# A minibinder against a DUF2489 domain-containing protein

The target, a DUF2489 domain-containing protein from Marinobacter lipolyticus: MISAISAIVACIATWISYRMYQDNRVLRRNDRIMGLRVRACELHSRASNVLNKFMLAAKFGPEPEADASIMSRYQGMMDITENLDALLVRAASDASNAGLDDMELSLRRIEGELQSNEQRLDLILERI

The starting binder, 89 residues long: DPEDKLAFFTKEVEEVFDIFPASSKNFDSLDDDDFYYLFEKYKSLQQKFDKLIKKYLSDDDFYLSDEYYEARKIIYKFSRFLFRIMRKA

Structure prediction before any mutation:
């Protein structure tokens, strides 16, 4: 029969292992959440700057074709900023792995859309 | 206190809207000087909002607060108002 001392030691070791496992899971999840927030904040700042530049380009670009393209891009940039703010809220409330995976995919899609708009803005500003 | 800063920010935006209401026909034809005034106000307020987000990046209660929801809503209302003015040009 296992001695009472050996059984106590085994229970303590099991509890310590469980606590280390849980602590590691929490730290990894919090790192993912903070990473999402940092990236969303960076994209939000970039999007705001691009939005301001499109607003100025809309005012200085009276050509009908250029105006239609600029106005469509401005609306897209407004949508990007709204989506980034929604992700900041979601990152505060949705801790599931599936939720984090979806938020990471959304950030990649939004960054791609933002990069496309930045490239278009550069082309528009070169023609002015 | 983040809720107080958000409420103050919301009041700043509301004060601009009280002068230039977004749903009013009073803005049917704004001149370029009025547009640049509103644009500069929008840009300044947008920067303040970005600074608040950056300052409270790790604060979950900040993003879940009613004050954040109201601040977000009103700054985007301002952005849509400027978009509508541009479309009338």
């Amino acid at each position: 029969m296992i001695s009472a001392i050996s059984a106590i030691v085994a229970c303590i070791a099991t509890w310590i292992s469980y606590r280390m496992y849980q602590d590691n899971r929490v730290l990894r999840r919090n790192d993912r959440i903070m990473g999402l927030r940092v990236r969303a904040c960076e994209l939000h700042s970039r999007a705001s700057n691009v939005l301001n530049k499109f607003m100025l380009a809309a005012k200085f670009g009276p050509e009908p074709e250029a105006d239609a393209s600029i106005m469509s891009r401005y609306q897209g940039m407004m949508d990007i900023t709204e989506n980034l703010d929604a992700l900041l809220v979601r990152a505060a409330s949705d801790a599931s792995n599936a939720g984090l995976d979806d938020m990471e995919l959304s950030l990649r899609r939004i960054e791609g859309e933002l990069q496309s708009n930045e490239q278009r803005l550069d082309l528009i500003l070169e023609r002015i | 206190d983040p809720e107080d800063k958000l409420a103050f920010f919301t009041k700043e935006v509301e004060e601009v809207f009280d002068i230039f209401p977004a749903s009013s026909k009073n803005f049917d034809s704004l001149d370029d000087d009025d547009f640049y005034y509103l644009f500069e106000k929008y840009k300044s307020l947008q920067q303040k909002f970005d600074k608040l987000i950056k300052k409270y990046l790790s604060d979950d209660d900040f993003y879940l607060s009613d004050e954040y929801y109201e601040a977000r809503k009103i700054i985007y209302k301002f952005s849509r108002f400027l978009f509508r003015i541009m479309r009338k040009a």

The site is helical. At one end, target Met55, Met71 and Tyr74 offer a nonpolar surface to binder helices 2 and 4. At the other, target Arg37, Leu88, Val89 and Ala92 lie around binder helix 3. Between them sit the target's acidic Glu82 and Asp85.

Every structure and outcome here is a computational prediction, and none comes from an assay. Each candidate is built on and compared with the baseline, the best design so far.

## Helices 3 and 4 and the neighboring loop

Arginine in place of binder Tyr63 yields a candidate predicted to grip the target far less firmly. The tyrosine packs against target Leu88, whereas the mutant finds no reliable pose. A charged, flexible chain is probably a poor substitute for a ring on this nonpolar spot.

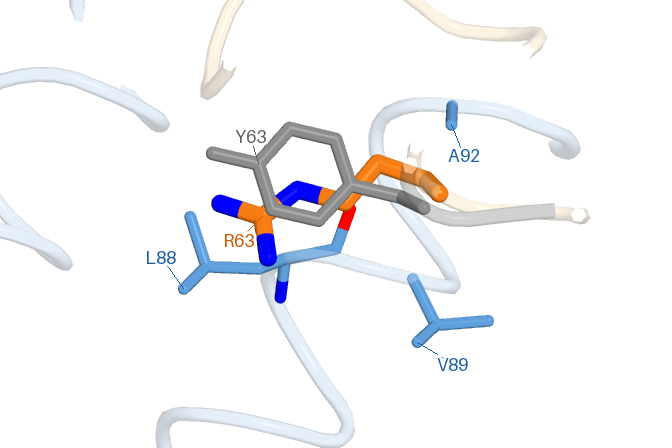
Arginine in place of Tyr63, overlaid on the baseline pose near target Leu88, Val89 and Ala92, with the old side chain gray, the new one orange and target residues blue. Throughout, dashed lines are the polar contacts of just the one model drawn; the text counts only contacts that most of the models share.

The model suggests that valine in place of binder Leu57 leaves affinity about where it was. Valine keeps this loop position's contacts with target Arg37 and Val38 and adds Met34 and Cys41. Touching more residues does not necessarily help, and leucine stays.

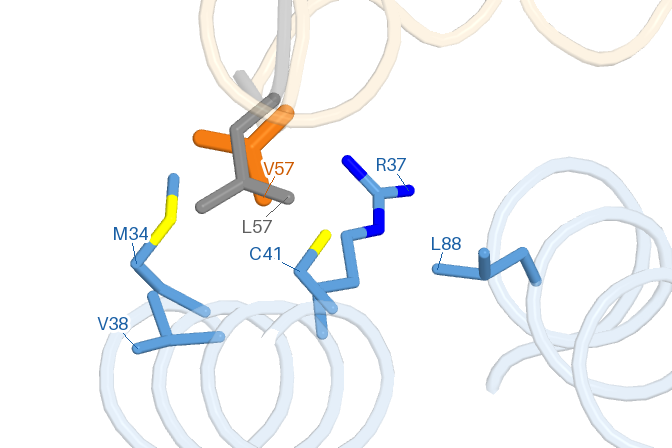
Valine in place of Leu57, beside target Met34, Arg37, Val38 and Cys41.

The candidate with isoleucine in place of binder Arg72 and threonine in place of Ser79 shows a large predicted loss of affinity. In the baseline, Arg72 rests against target Asp85 and Ser79 hydrogen-bonds to target Tyr74. The mutant cannot be placed with confidence. Both new residues are beta-branched, which helices tend to disfavor, but either could be responsible.

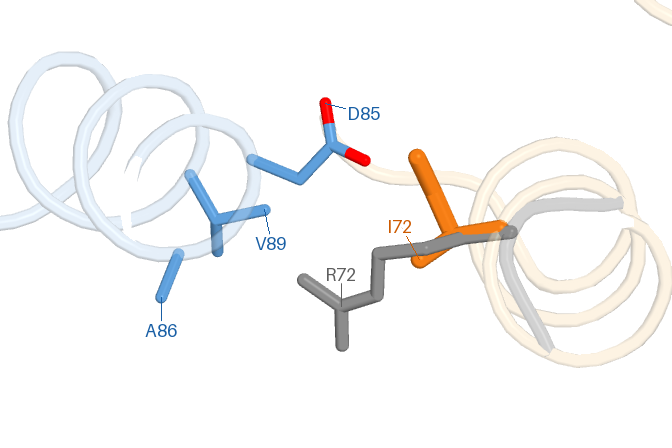
Isoleucine in place of Arg72, overlaid on the baseline pose near target Asp85 and Val89.

Computationally, the candidate with alanine in place of binder Met86 binds more favorably than the baseline. Methionine touches target Met55, Ala58, Met71 and Tyr74, while alanine touches Ala58 and Lys59. Meanwhile, binder Phe83 gains contact with target Ala58 and Ile70, and binder Arg80 gains a backbone hydrogen bond to target Tyr74. Removing bulk may let helix 4 settle more snugly. This becomes the baseline.

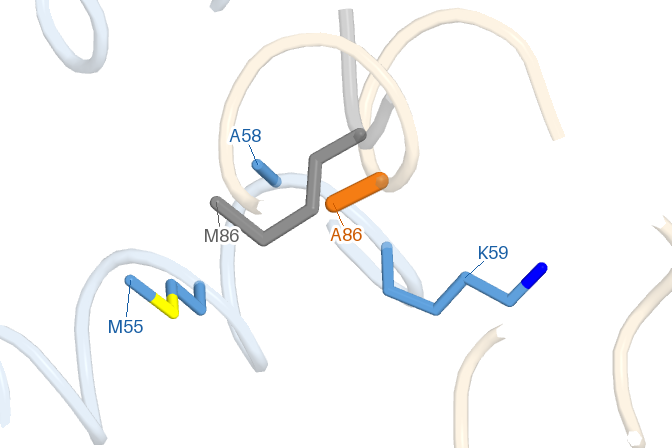
Alanine in place of Met86, with the old binder overlaid on the new pose, near target Met55, Ala58 and Lys59.

Valine in place of binder Leu64, together with arginine in place of Tyr68, is predicted to be severely detrimental. Leu64 packs on target Ala92 and Tyr68 hydrogen-bonds to target Asp85, but the mutant has no dependable pose. Arginine might seem a natural partner for aspartate, yet the pair of mutations may strip too much nonpolar surface from this end.

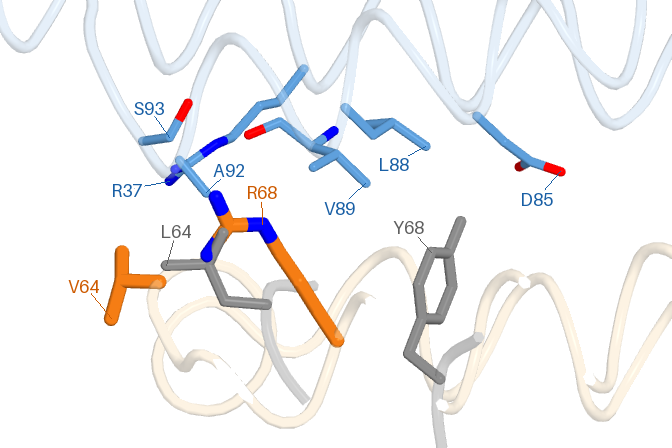
Valine in place of Leu64 and arginine in place of Tyr68, overlaid on the baseline pose near target Asp85, Val89 and Ala92.

## The middle of the interface and its flanks

With arginine in place of binder Lys43, predicted affinity roughly matches the baseline. Lysine lies against target Asn52, and arginine only grazes it, suggesting that this contact contributes little. Lysine stays.

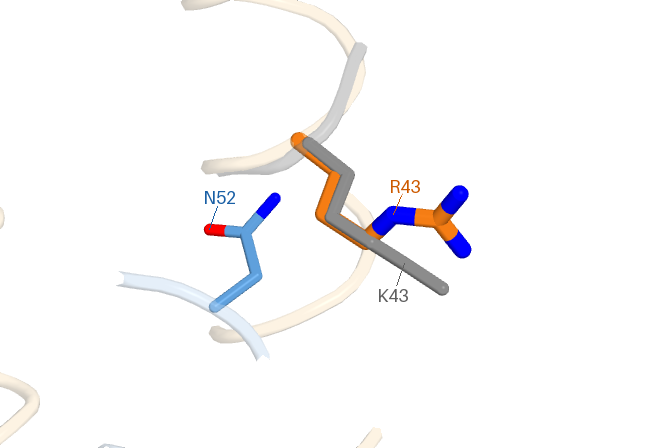
Arginine in place of Lys43, beside target Asn52.

Asparagine in place of binder Ile53, with arginine in place of Tyr76, yields a candidate predicted to grip more firmly. Position 53 touches target Cys41 before and after. Tyr76 hydrogen-bonds to target His44, Asp85 and the Thr81 backbone. Arg76 instead forms salt bridges with Glu82 and Asp85, still packing on Met78. Matching the acidic patch with a positive charge plausibly explains the gain, even though binder Tyr68 loses its bond to target Asp85. Neither mutation is tested alone, and both enter the baseline.

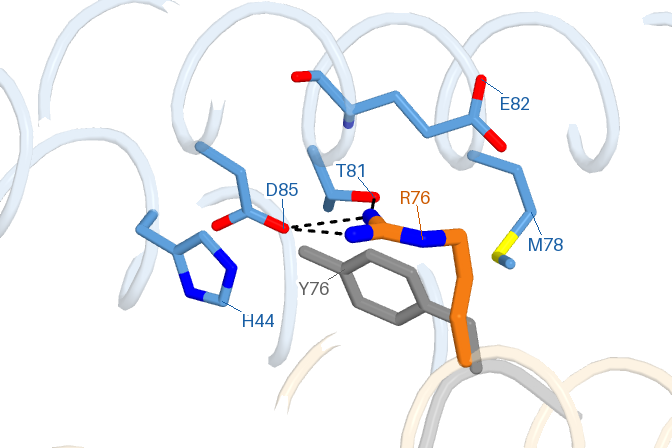
Arginine in place of Tyr76, among target His44, Met78, Thr81, Glu82 and Asp85.

The model suggests that leucine in place of binder Ser65 leaves affinity far lower than before. This loop serine has no persistent target contact. Leucine reaches target Val89, but binder Asp60, Tyr63 and Tyr68 lose their packing on target Ala92, Arg37 and Val89, respectively. The added bulk seems to displace established contacts.

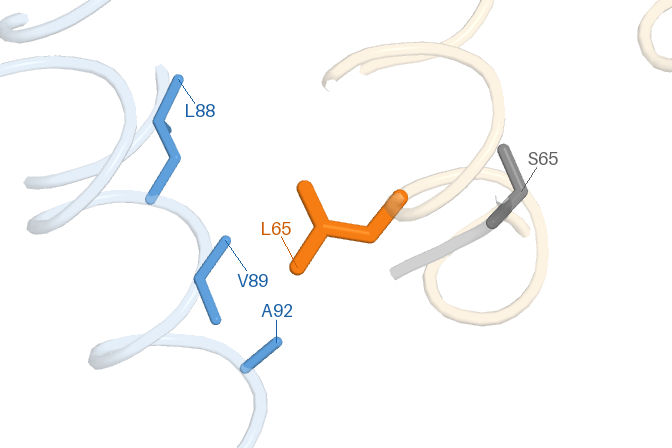
Leucine in place of Ser65, with the old binder overlaid on the new pose, near target Leu88, Val89 and Ala92.

## The two ends of the site

Compared with the baseline, the candidate carrying methionine in place of binder Arg87 shows essentially no change in predicted affinity. Arginine forms a salt bridge with target Asp67 and touches Met71, whereas methionine packs on Ala58 and Asp67. The bridge appears dispensable, perhaps because water weakens charge pairs at an interface's edge. Arginine stays.

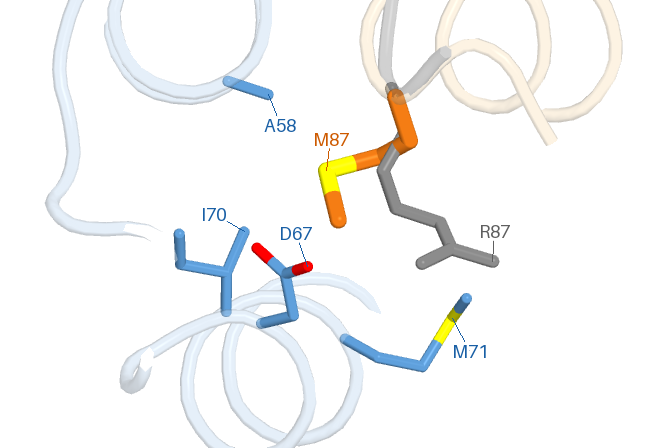
Methionine in place of Arg87, near target Ala58, Asp67 and Met71.

Computationally, the candidate with tryptophan in place of binder Ser58 binds comparably to the baseline. Both residues merely brush target Met34 and Arg37, so the large ring apparently finds little to bury itself against. It is not kept.

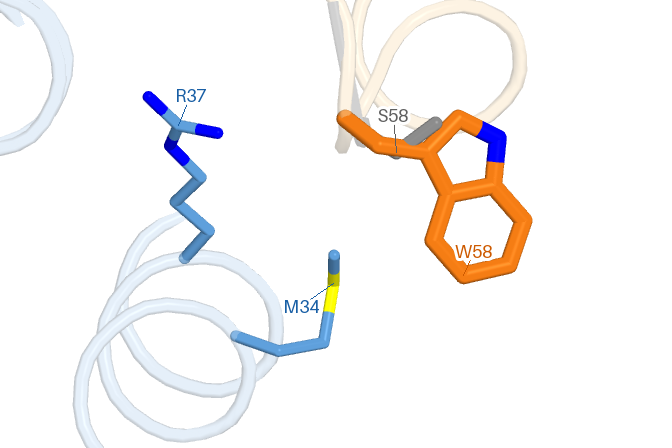
Tryptophan in place of Ser58, near target Met34 and Arg37.

Histidine in place of binder Arg72, together with tyrosine in place of Phe83, is predicted to be inconsequential. Histidine still rests on target Asp85. Tyrosine retains target Ala58, Met71 and Tyr74 and hydrogen-bonds to the Met71 backbone, but gives up Met55 and Ile70. Binder Arg76 also loses its bridge to target Glu82. Gains and losses may cancel, and the baseline stands.

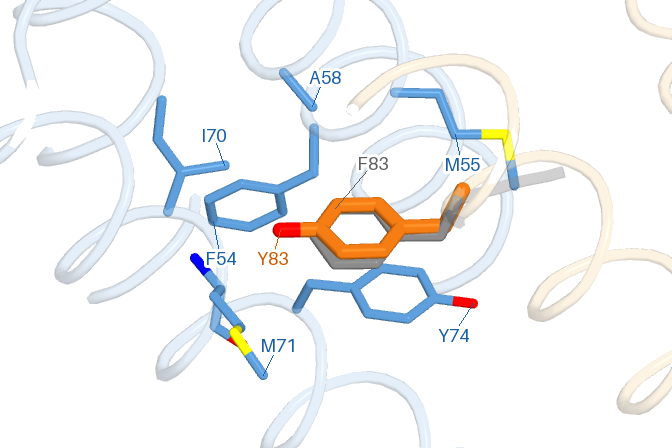
Tyrosine in place of Phe83, among target Met55, Ala58, Ile70, Met71 and Tyr74.

## Helix 2 and the surface around target Arg37

With asparagine in place of binder Tyr42, predicted affinity stays level with the baseline. Packing on target Met55 gives way to a hydrogen bond with Asn52. The position seems to accept either kind of contact, and tyrosine remains.

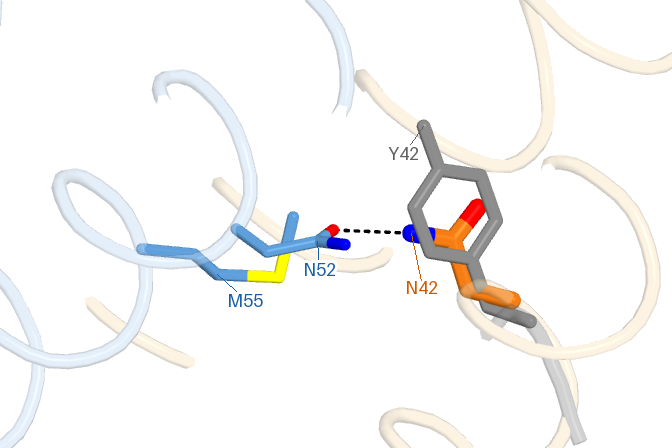
Asparagine in place of Tyr42, near target Asn52 and Met55.

Valine in place of binder Leu57, with glutamate in place of Tyr63, yields a candidate predicted to grip less firmly. Valine preserves the backbone hydrogen bond to target Arg37. Glutamate, however, loses the tyrosine's packing on target Arg37 and Leu88, and binder Asp60 loses its salt bridge to that arginine. Since valine alone was neutral on an earlier baseline, glutamate is the likelier cause.

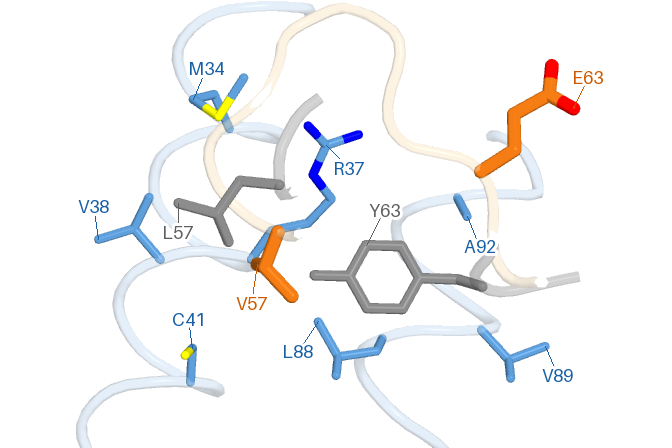
Valine in place of Leu57 and glutamate in place of Tyr63, near target Arg37, Cys41 and Leu88.

The model suggests that glycine in place of binder Gln46, with serine in place of Tyr63, leaves affinity far lower. Gln46's hydrogen bond to target Asn52 disappears, as does Tyr63's packing, and neither replacement holds a lasting contact. Losing the ring again fits a pattern, though glycine could also destabilize helix 2.

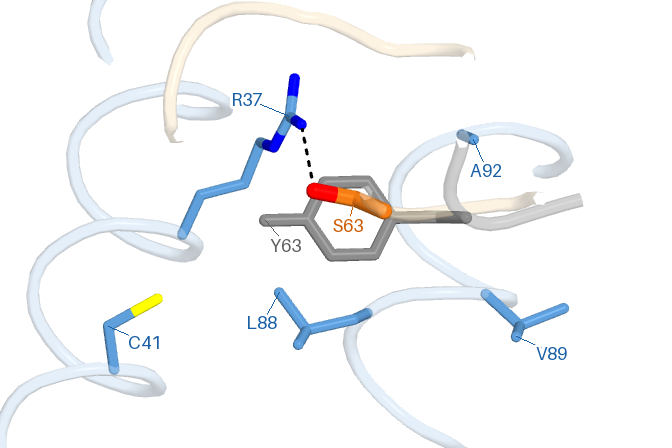
Serine in place of Tyr63, near target Arg37 and Leu88.

The candidate carrying methionine in place of binder Leu57 shows no real change in predicted affinity. Methionine keeps leucine's contacts with target Met34 and Arg37 and also reaches Val38 and Cys41. This surface seems tolerant of different nonpolar shapes, and leucine is retained.

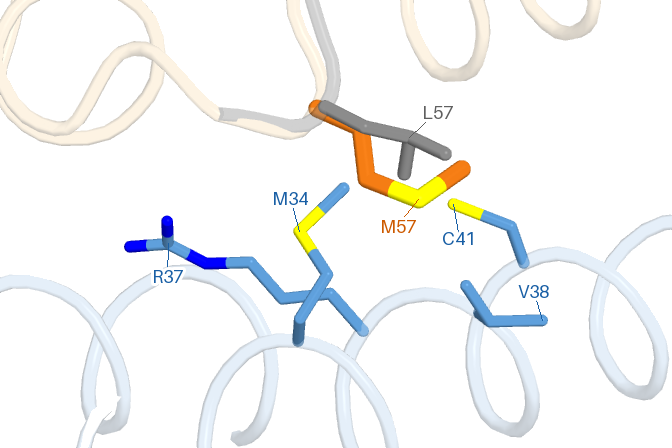
Methionine in place of Leu57, beside target Met34, Arg37, Val38 and Cys41.

Computationally, the candidate with arginine in place of binder Tyr36 binds about as well as the baseline. Both residues lie against target Phe60, and arginine's long chain and flat tip can plausibly stand in for a ring there. Tyrosine stays.

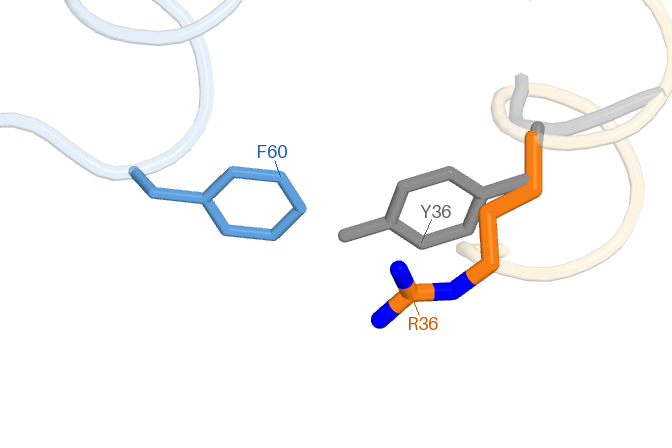
Arginine in place of Tyr36, beside target Phe60.

Asparagine in place of binder Asp50, together with phenylalanine in place of Tyr63, is predicted to make little difference. Asparagine turns a glancing contact with target His44 into a hydrogen bond. Phenylalanine packs on target Arg37 and Leu88 as tyrosine does, suggesting that the ring matters more than its hydroxyl. Neither mutation is adopted.

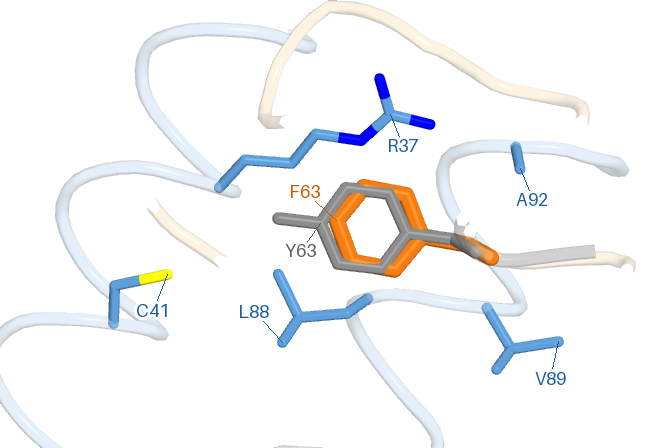
Phenylalanine in place of Tyr63, near target Arg37 and Leu88.

With tyrosine in place of binder Asn53, predicted affinity is about equal to the baseline's. Tyrosine keeps target Cys41, adds packing on His44 and Leu88, and hydrogen-bonds to His44. These contacts do not explain the absence of a gain. Asparagine stays.

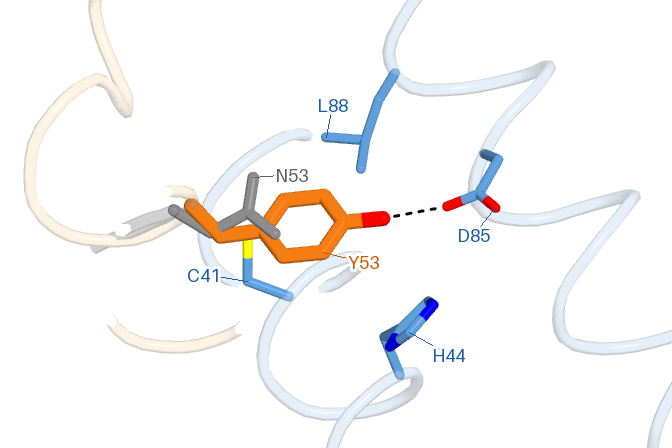
Tyrosine in place of Asn53, near target Cys41, His44 and Leu88.

## The whole interface

The best design carries asparagine in place of Ile53, arginine in place of Tyr76 and alanine in place of Met86. It is predicted to bind far better than the starting binder, with a confidently modelled interface.

Its sequence: DPEDKLAFFTKEVEEVFDIFPASSKNFDSLDDDDFYYLFEKYKSLQQKFDKLNKKYLSDDDFYLSDEYYEARKIIRKFSRFLFRIARKA

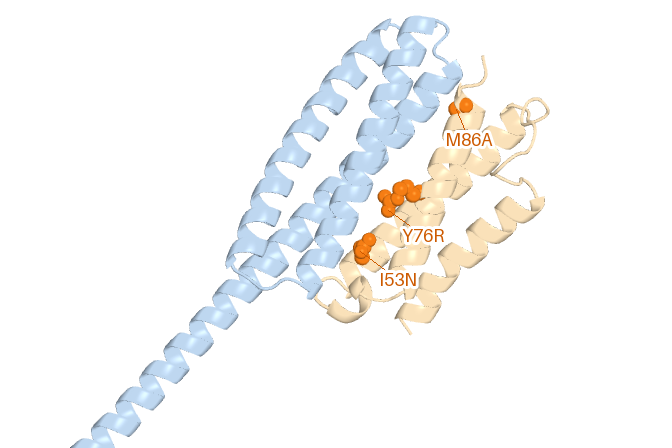
The final complex, with the target pale blue, the binder pale orange and side chains that differ from the start as orange spheres.

## What this target wants from a binder

The predictions favor an aromatic ring at binder position 63, against target Arg37 and Leu88. They favor small alanine at 86, beside an aromatic residue at 83 that covers target Met71 and Tyr74. They also favor arginine at 76, facing target Glu82 and Asp85, although its benefit is seen only alongside Asn53.

Binder positions 36, 42, 43, 53, 57, 58 and 87 tolerate the alternatives tried, and extra contacts there bring no predicted gain. The predictions argue against charged or small polar residues at 63 and against bulk at 65. Binder Gln46, Leu64, Tyr68 and Ser79 are safest left alone, since each changes only within a pair of mutations that sharply lowers predicted affinity.